Researcher: How does a small protein hold on to a surface that mixes exposed strand edges, which need hydrogen-bond partners, with hydrophobic patches, which need covering? Our target is a zinc-binding dehydrogenase from Actinomycetes, and the binder is a 77-residue minibinder.

Target: MTTFGWNGAWAALRAVDTTHLAEIPADADLGAAATIPIAAGTALAALNRIGPLLGRRVLVTGATGGVGRFAVQLARLGGADVTAVTGNPGRNGDMLRDLGASEVVTTPGGTAAMGAVDGVVETVGGPTLVESFATLGRDGTLVAVGSASQKPATFAPDAFLSRPGQDNRSIATFFMPEAADIARGMGWLAQAAADGRIDPGIAWCSGWEDLGDAVSRLRERRLGGKAVATVDLPGVQED

Starting binder: RISLEARARNFDPRPAIVLDDDDDNLTVVFRFERRGRTELLFFSVPLDEDNVDVVAYLDDDDDDDAVFAFRLRLTRD

This is the structural model for those sequences.
Amino acid sequence: MTTFGWNGAWAALRAVDTTHLAEIPADADLGAAATIPIAAGTALAALNRIGPLLGRRVLVTGATGGVGRFAVQLARLGGADVTAVTGNPGRNGDMLRDLGASEVVTTPGGTAAMGAVDGVVETVGGPTLVESFATLGRDGTLVAVGSASQKPATFAPDAFLSRPGQDNRSIATFFMPEAADIARGMGWLAQAAADGRIDPGIAWCSGWEDLGDAVSRLRERRLGGKAVATVDLPGVQED
Amino acid sequence: RISLEARARNFDPRPAIVLDDDDDNLTVVFRFERRGRTELLFFSVPLDEDNVDVVAYLDDDDDDDAVFAFRLRLTRD
Repeated sequence: MTTFGWNGAWAALRAVDTTHLAEIPADADLGAAATIPIAAGTALAALNRIGPLLGRRVLVTGATGGVGRFAVQLARLGGADVTAVTGNPGRNGDMLRDLGASEVVTTPGGTAAMGAVDGVVETVGGPTLVESFATLGRDGTLVAVGSASQKPATFAPDAFLSRPGQDNRSIATFFMPEAADIARGMGWLAQAAADGRIDPGIAWCSGWEDLGDAVSRLRERRLGGKAVATVDLPGVQED
Repeated sequence: RISLEARARNFDPRPAIVLDDDDDNLTVVFRFERRGRTELLFFSVPLDEDNVDVVAYLDDDDDDDAVFAFRLRLTRD
């Protein structure tokens, strides 16, 4: 990467590689398509890591978050029976059921028995990750895609001992820039959003000039979904 | 107070900024047309940074040395 001057002086350069490019349908709406690259791509890649979804039972933690709400919808679309975990099922339960959750609980061990799920999309980390691992059945995979809690995951000494119905469980890490099939999935996700097969959860949509309002809502925990701000740039500038 | 400058050679960038309520990052997304295809270019930028300068090369299509550059400024008050 060479440093490129803008108005003659640039203090920092961030490298971009081709994994940050995705082909989308020509007629895709920018607002909906813009919600796809990170959150929806992460959800799709995590679910692909879990394996075939048809007839499977999937747990999604942090289900109202950016990744989580896509994971609920995509898992359901893939044929899974989805349990969504949220700290506030009274407030979020109806929305999560509308997105495809068959069950909404406050903790991974809520109504689910040990060994009850075949895969976990784990976005919270810490104690939630530990509890979610305990719900995995035979051959189940937990994909750790985030750590919103910022708390350590501490396992009891017997946490990895196999019990009947729980052999061969795994925890997989996730790193978006190294996910091999992200680009291919992006086009499909953009089309699915455009067709209304998935709902990006846009709670705020306005022009760039209003973005400060969206940031304020985020910091005050009043956003309730995604904010999308569009920009009317002055056009392509020549050197 | 947030400002964005973007320049692209051979492109007409139309950016969108996405915030999630559980993420400390902005995602900056540019839609553009190249060689008959519609493509997204996307970057993740921490919310705690005041300035972000990005220059991207689209690798190695023959005489296409397209450079895409943007500067995002977050002013806190």

Modeller: The starting model pairs binder strands 2 and 4 with those edges. Every structure and outcome here is computed, not measured in an assay. Each round mutates the parent sequence, meaning the best binder so far.

Researcher: Should I prioritize D to E at position 12 with L to Y at position 72?

Modeller: No particular reason; predicted binding is unchanged. Loop position 12 makes no lasting target contact either way, and the tyrosine gives up only a marginal touch on target W208.

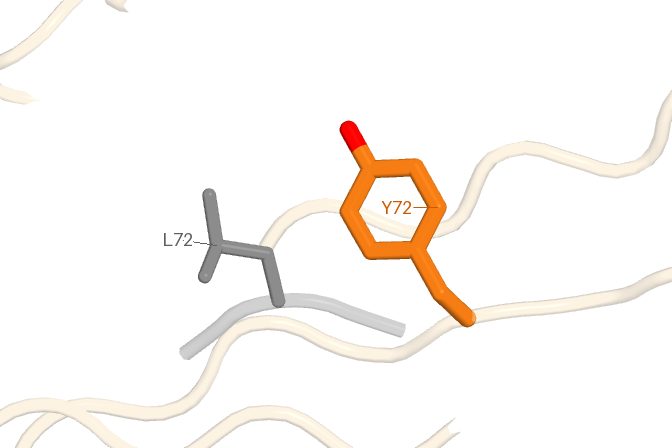
L to Y at position 72, with the old binder overlaid on the new pose, the old side chain gray, the new one orange, and no target residue (blue in the close-ups) near enough to draw. Only one of the repeated predictions is pictured each time, with dashes for its possible hydrogen bonds; only those that persist from model to model count as bonds in the text.

Researcher: Which way does binding move with E to G at position 5, L to F at position 19 and L to A at position 40?

Modeller: Downward, by prediction, and the pose is uncertain. In the parent sequence, E5 hydrogen-bonds to target W6, L19 rests on target A214, V215 and A227, and L40 covers target I24 and A33. Any of these could be disturbed.

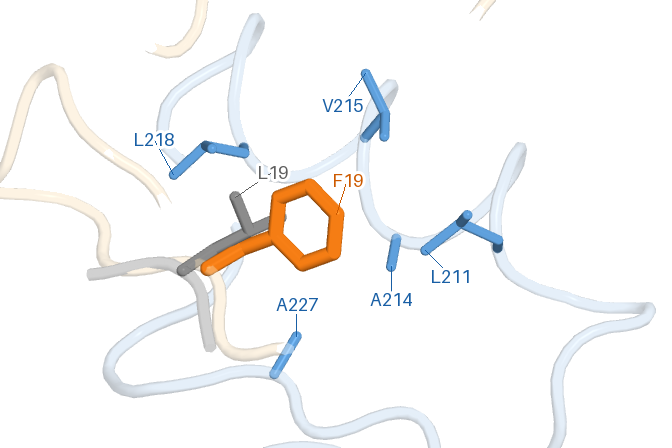
L to F at position 19, beside target L211, A214, V215, L218 and A227.

Researcher: Would R to D at position 14 with L to G at position 72 help or hurt?

Modeller: Neither, the prediction says. Position 14 skims target L30 with either charge, and the glycine loses just the faint contact with target W208. New packing elsewhere, on target I24 and L21, brings no net gain.

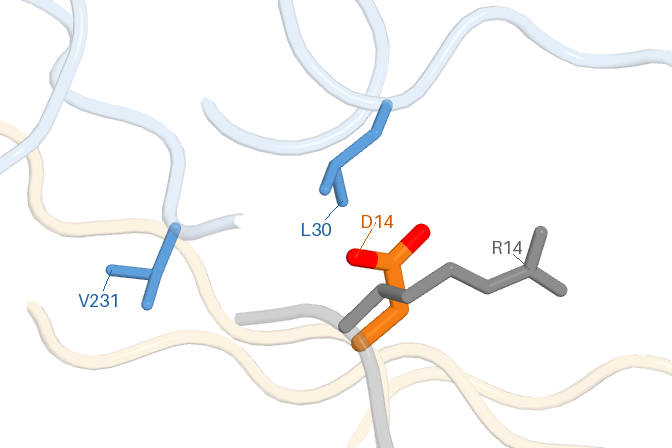
R to D at position 14, near target L30 and V231.

Researcher: Would R to Y at position 7 and A to V at position 8 raise or lower binding?

Modeller: Neither is expected. On strand 1, R7 lies against target W6 and Q237, while A8 grazes target V236. The variant's placement is too uncertain to show what replaces those contacts.

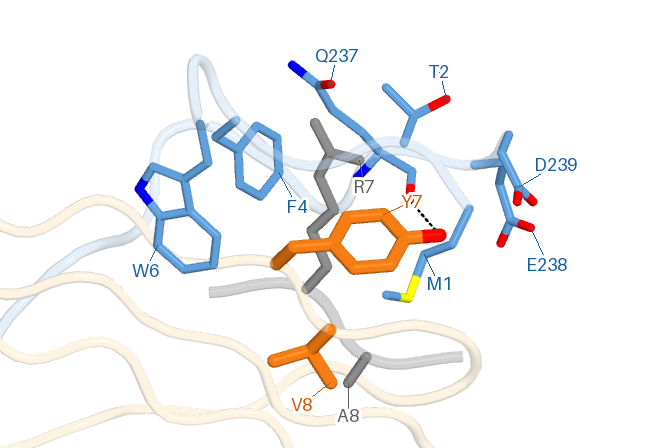
R to Y at position 7 and A to V at position 8, near target F4, W6 and Q237.

Researcher: Would D to L at position 23 with Y to R at position 57 strengthen the grip?

Modeller: No, modelled binding stays roughly level, though the pose is unreliable. D23 only brushes target L218 and Y57 has no stable contact, so there may be little to lose.

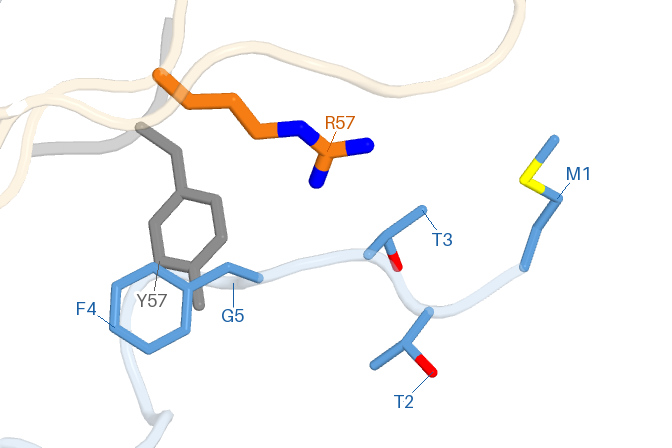
Y to R at position 57, near target residues M1 through G5.

Researcher: Is binding weaker or stronger with R to K at position 7, A to G at position 8 and L to Q at position 19?

Modeller: Weaker, by prediction, with no dependable pose. Glutamine puts a polar amide where leucine meets a hydrophobic target patch. That is a plausible cost, but the strand 1 mutations could contribute.

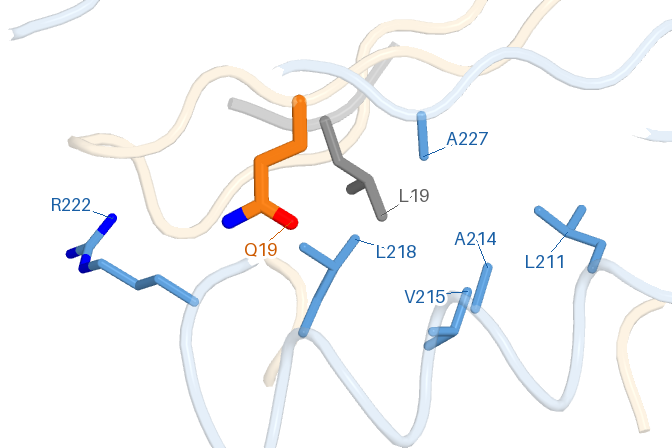
L to Q at position 19, beside target A214, V215, L218 and A227.

Researcher: Should I prioritize I to M at position 17 with L to Y at position 19?

Modeller: No, predicted binding falls and the placement is doubtful. The parent's I17 contacts target W208 and L211, and its backbone bonds to target A229, as that of L19 does to target A227. A flexible methionine and a bulky ring may fit this paired strand poorly.

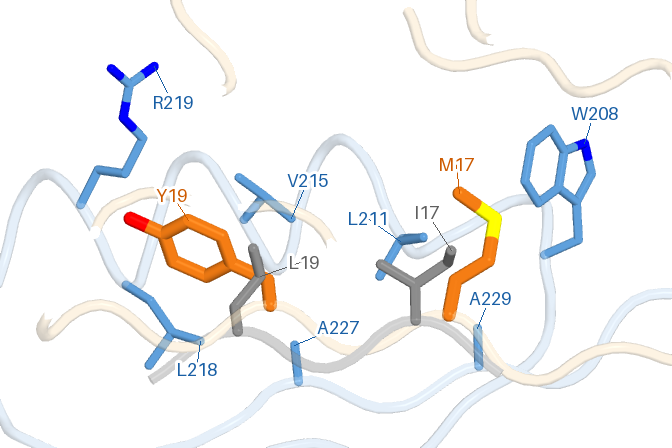
I to M at position 17 and L to Y at position 19, near target W208, L211, V215 and A227.

Researcher: Which direction for P to A at position 15 with D to P at position 61?

Modeller: Upward, by prediction, so this becomes the parent sequence. A15 keeps the backbone bond to target V231 and the packing on target L233, though it no longer packs on V231. Alanine may suit a strand better than proline, but the mutation at 61, which stays clear of the target, is not tested separately. Binder R14 gains a salt bridge to target D232 and binder P13 reaches target L233, while contacts with target F4, W6 and L13 fade.

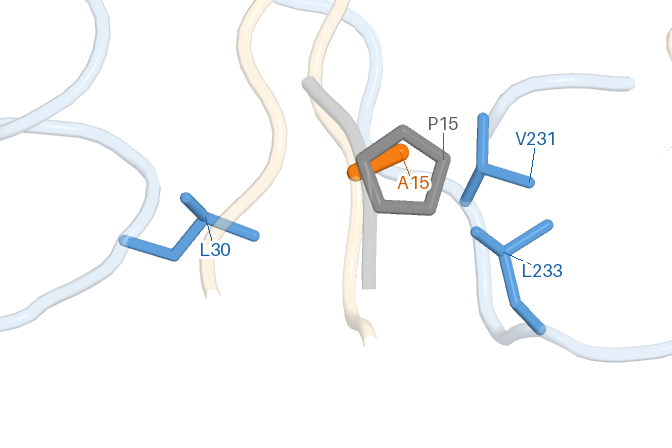
P to A at position 15, beside target L30, V231 and L233.

Researcher: Would S to N at position 3 with L to H at position 4 help or hurt?

Modeller: It is expected to hurt, and leaves the pose unresolved. L4 sits against target W208, which S3 hardly reaches. The more polar histidine probably covers that ring less well.

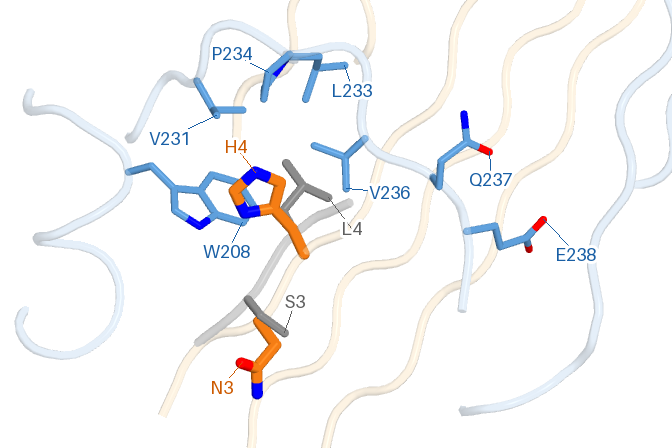
S to N at position 3 and L to H at position 4, near target W208, V231 and L233.

Researcher: Would I to K at position 2 with R to H at position 73 raise or lower binding?

Modeller: Lower it, the prediction suggests, without a trustworthy pose. R73 has no regular target contact, whereas I2 covers target W208 and L211. A charge on that greasy patch is the likelier cause.

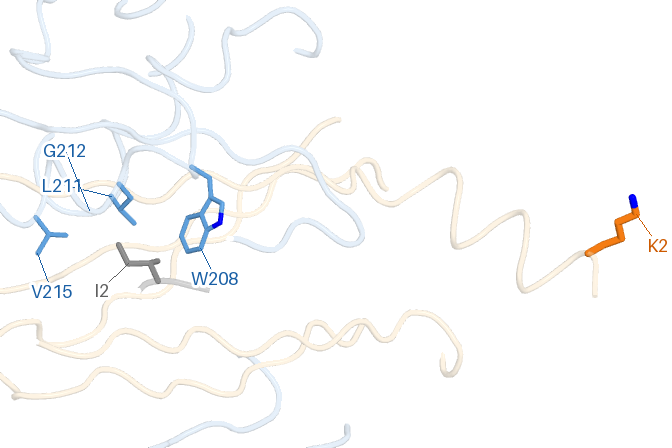
I to K at position 2, overlaid on the earlier pose, near target W208, L211 and V215.

Researcher: Would R to N at position 14 with F to W at position 30 strengthen the grip?

Modeller: No, computed binding stays about where it is. Binder position 30 contacts target L233 with either ring. The salt bridge to target D232 disappears, so it seems dispensable, unless new contacts with target L13 and A9 compensate.

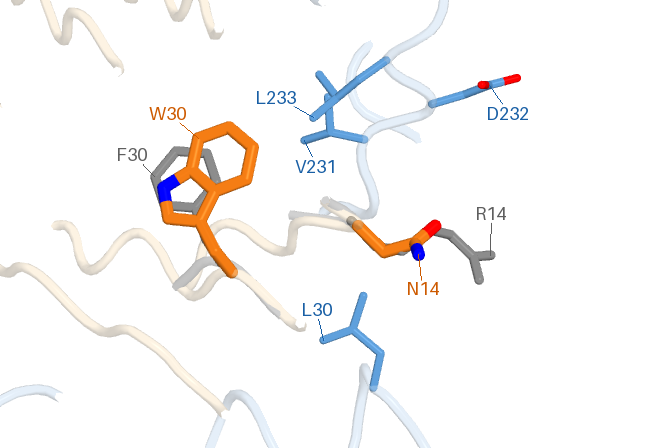
R to N at position 14 and F to W at position 30, near target D232 and L233.

Researcher: Weaker or stronger with L to Y at position 40 and D to W at position 59?

Modeller: Much weaker, by prediction, with no clear placement. L40 fits against target I24, A33 and P37 while its backbone pairs with target A22. Tyrosine may crowd that spot, though replacing D59, which just skims target T2, could also cost something.

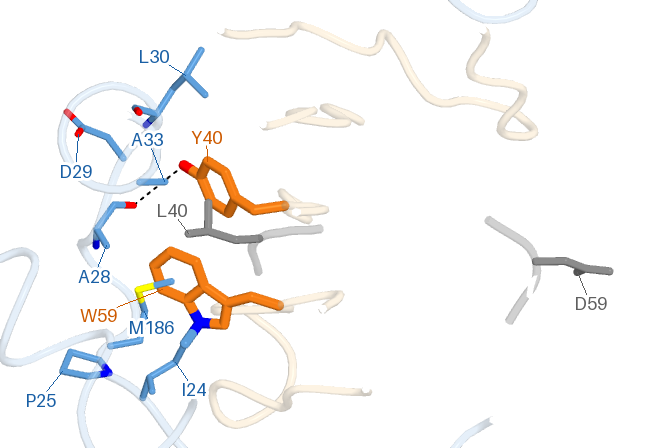
L to Y at position 40 and D to W at position 59, with target I24, L30, A33 and M186 among those drawn.

Researcher: Should I prioritize F to W at position 42, D to P at position 59 and A to R at position 66?

Modeller: Yes, predicted binding rises, and all three enter the parent sequence. F42 contacts target H20, P37, I38 and M186. W42 drops I38 but adds T19, L21 and A22, and restores a backbone bond to H20. The broader ring is an appealing explanation, since P59 and R66 make no lasting contact, but it is not isolated. Binder R37 also gains a salt bridge to target E23, while strand 1 loses some packing.

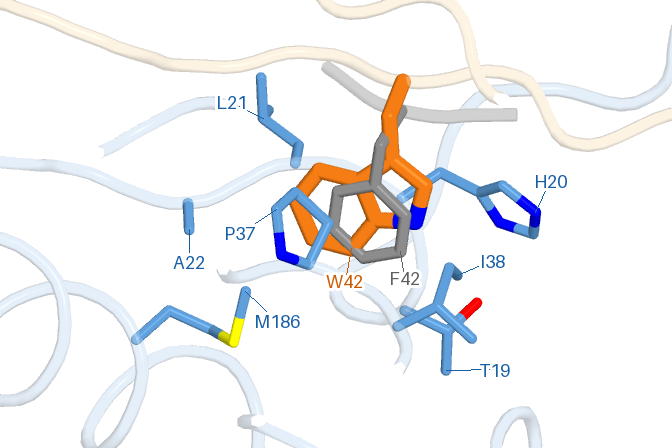
F to W at position 42, among target T19, H20, L21, A22, P37 and M186.

Researcher: Which direction for E to L at position 5 with R to K at position 7?

Modeller: Downward in the prediction. Both original residues lie against target W6, and neither replacement holds a target contact. The binder shifts, and its L4 leaves target V231, so this pair may help position strand 1.

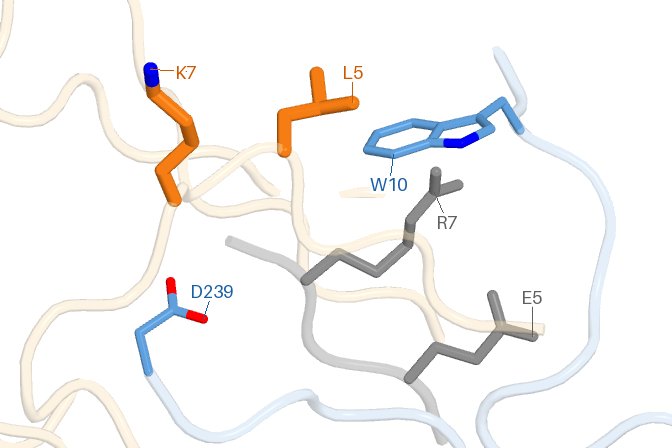
E to L at position 5 and R to K at position 7, with the old binder overlaid on the new pose, near target W10 and D239.

Researcher: Would F to V at position 11 with P to A at position 13 help or hurt?

Modeller: It is predicted to help greatly, and both are kept. Local contacts don't explain it: loop position 11 stays off the target, and A13 touches target L233 less than proline does. Elsewhere, binder I2, L4 and R14 settle onto target L211, W208 and L30 respectively, perhaps because the backbone adjusts.

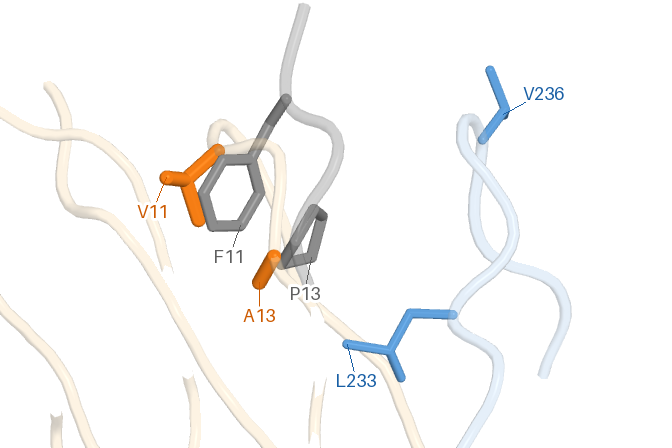
F to V at position 11 and P to A at position 13, near target L233 and V236.

Researcher: Which design is best overall?

Modeller: That last variant, which is predicted to bind far better than the start, with a confidently modelled interface. It carries V11, A13, A15, W42, P59, P61 and R66.

Final binder: RISLEARARNVDARAAIVLDDDDDNLTVVFRFERRGRTELLWFSVPLDEDNVDVVAYLPDPDDDDRVFAFRLRLTRD

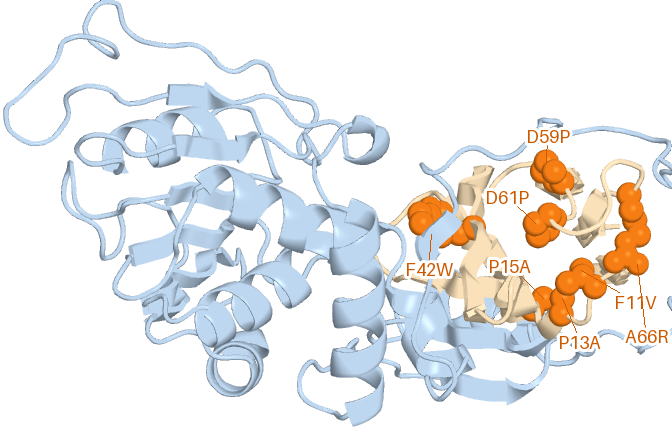
The final complex, with the target pale blue, the binder pale orange and the mutated side chains as orange spheres.

Researcher: So what does this target want?

Modeller: The predictions favor two paired strands. Binder positions 15, 17 and 19 bond through their backbones to target V231, A229 and A227, and binder positions 38, 40 and 42 to target I24, A22 and H20. They favor aliphatic side chains at binder positions 2, 4, 17, 19 and 40, a broad aromatic at 42, and alanine over proline at 13 and 15. Binder D20 and R37 supply salt bridges to target K226 and E23.

They disfavor polar or charged residues at 2, 4 and 19, rings at 19 and 40, and replacing E5, while positions 14 and 72 look tolerant. Since the mutations always come in groups, each single-position preference remains an inference.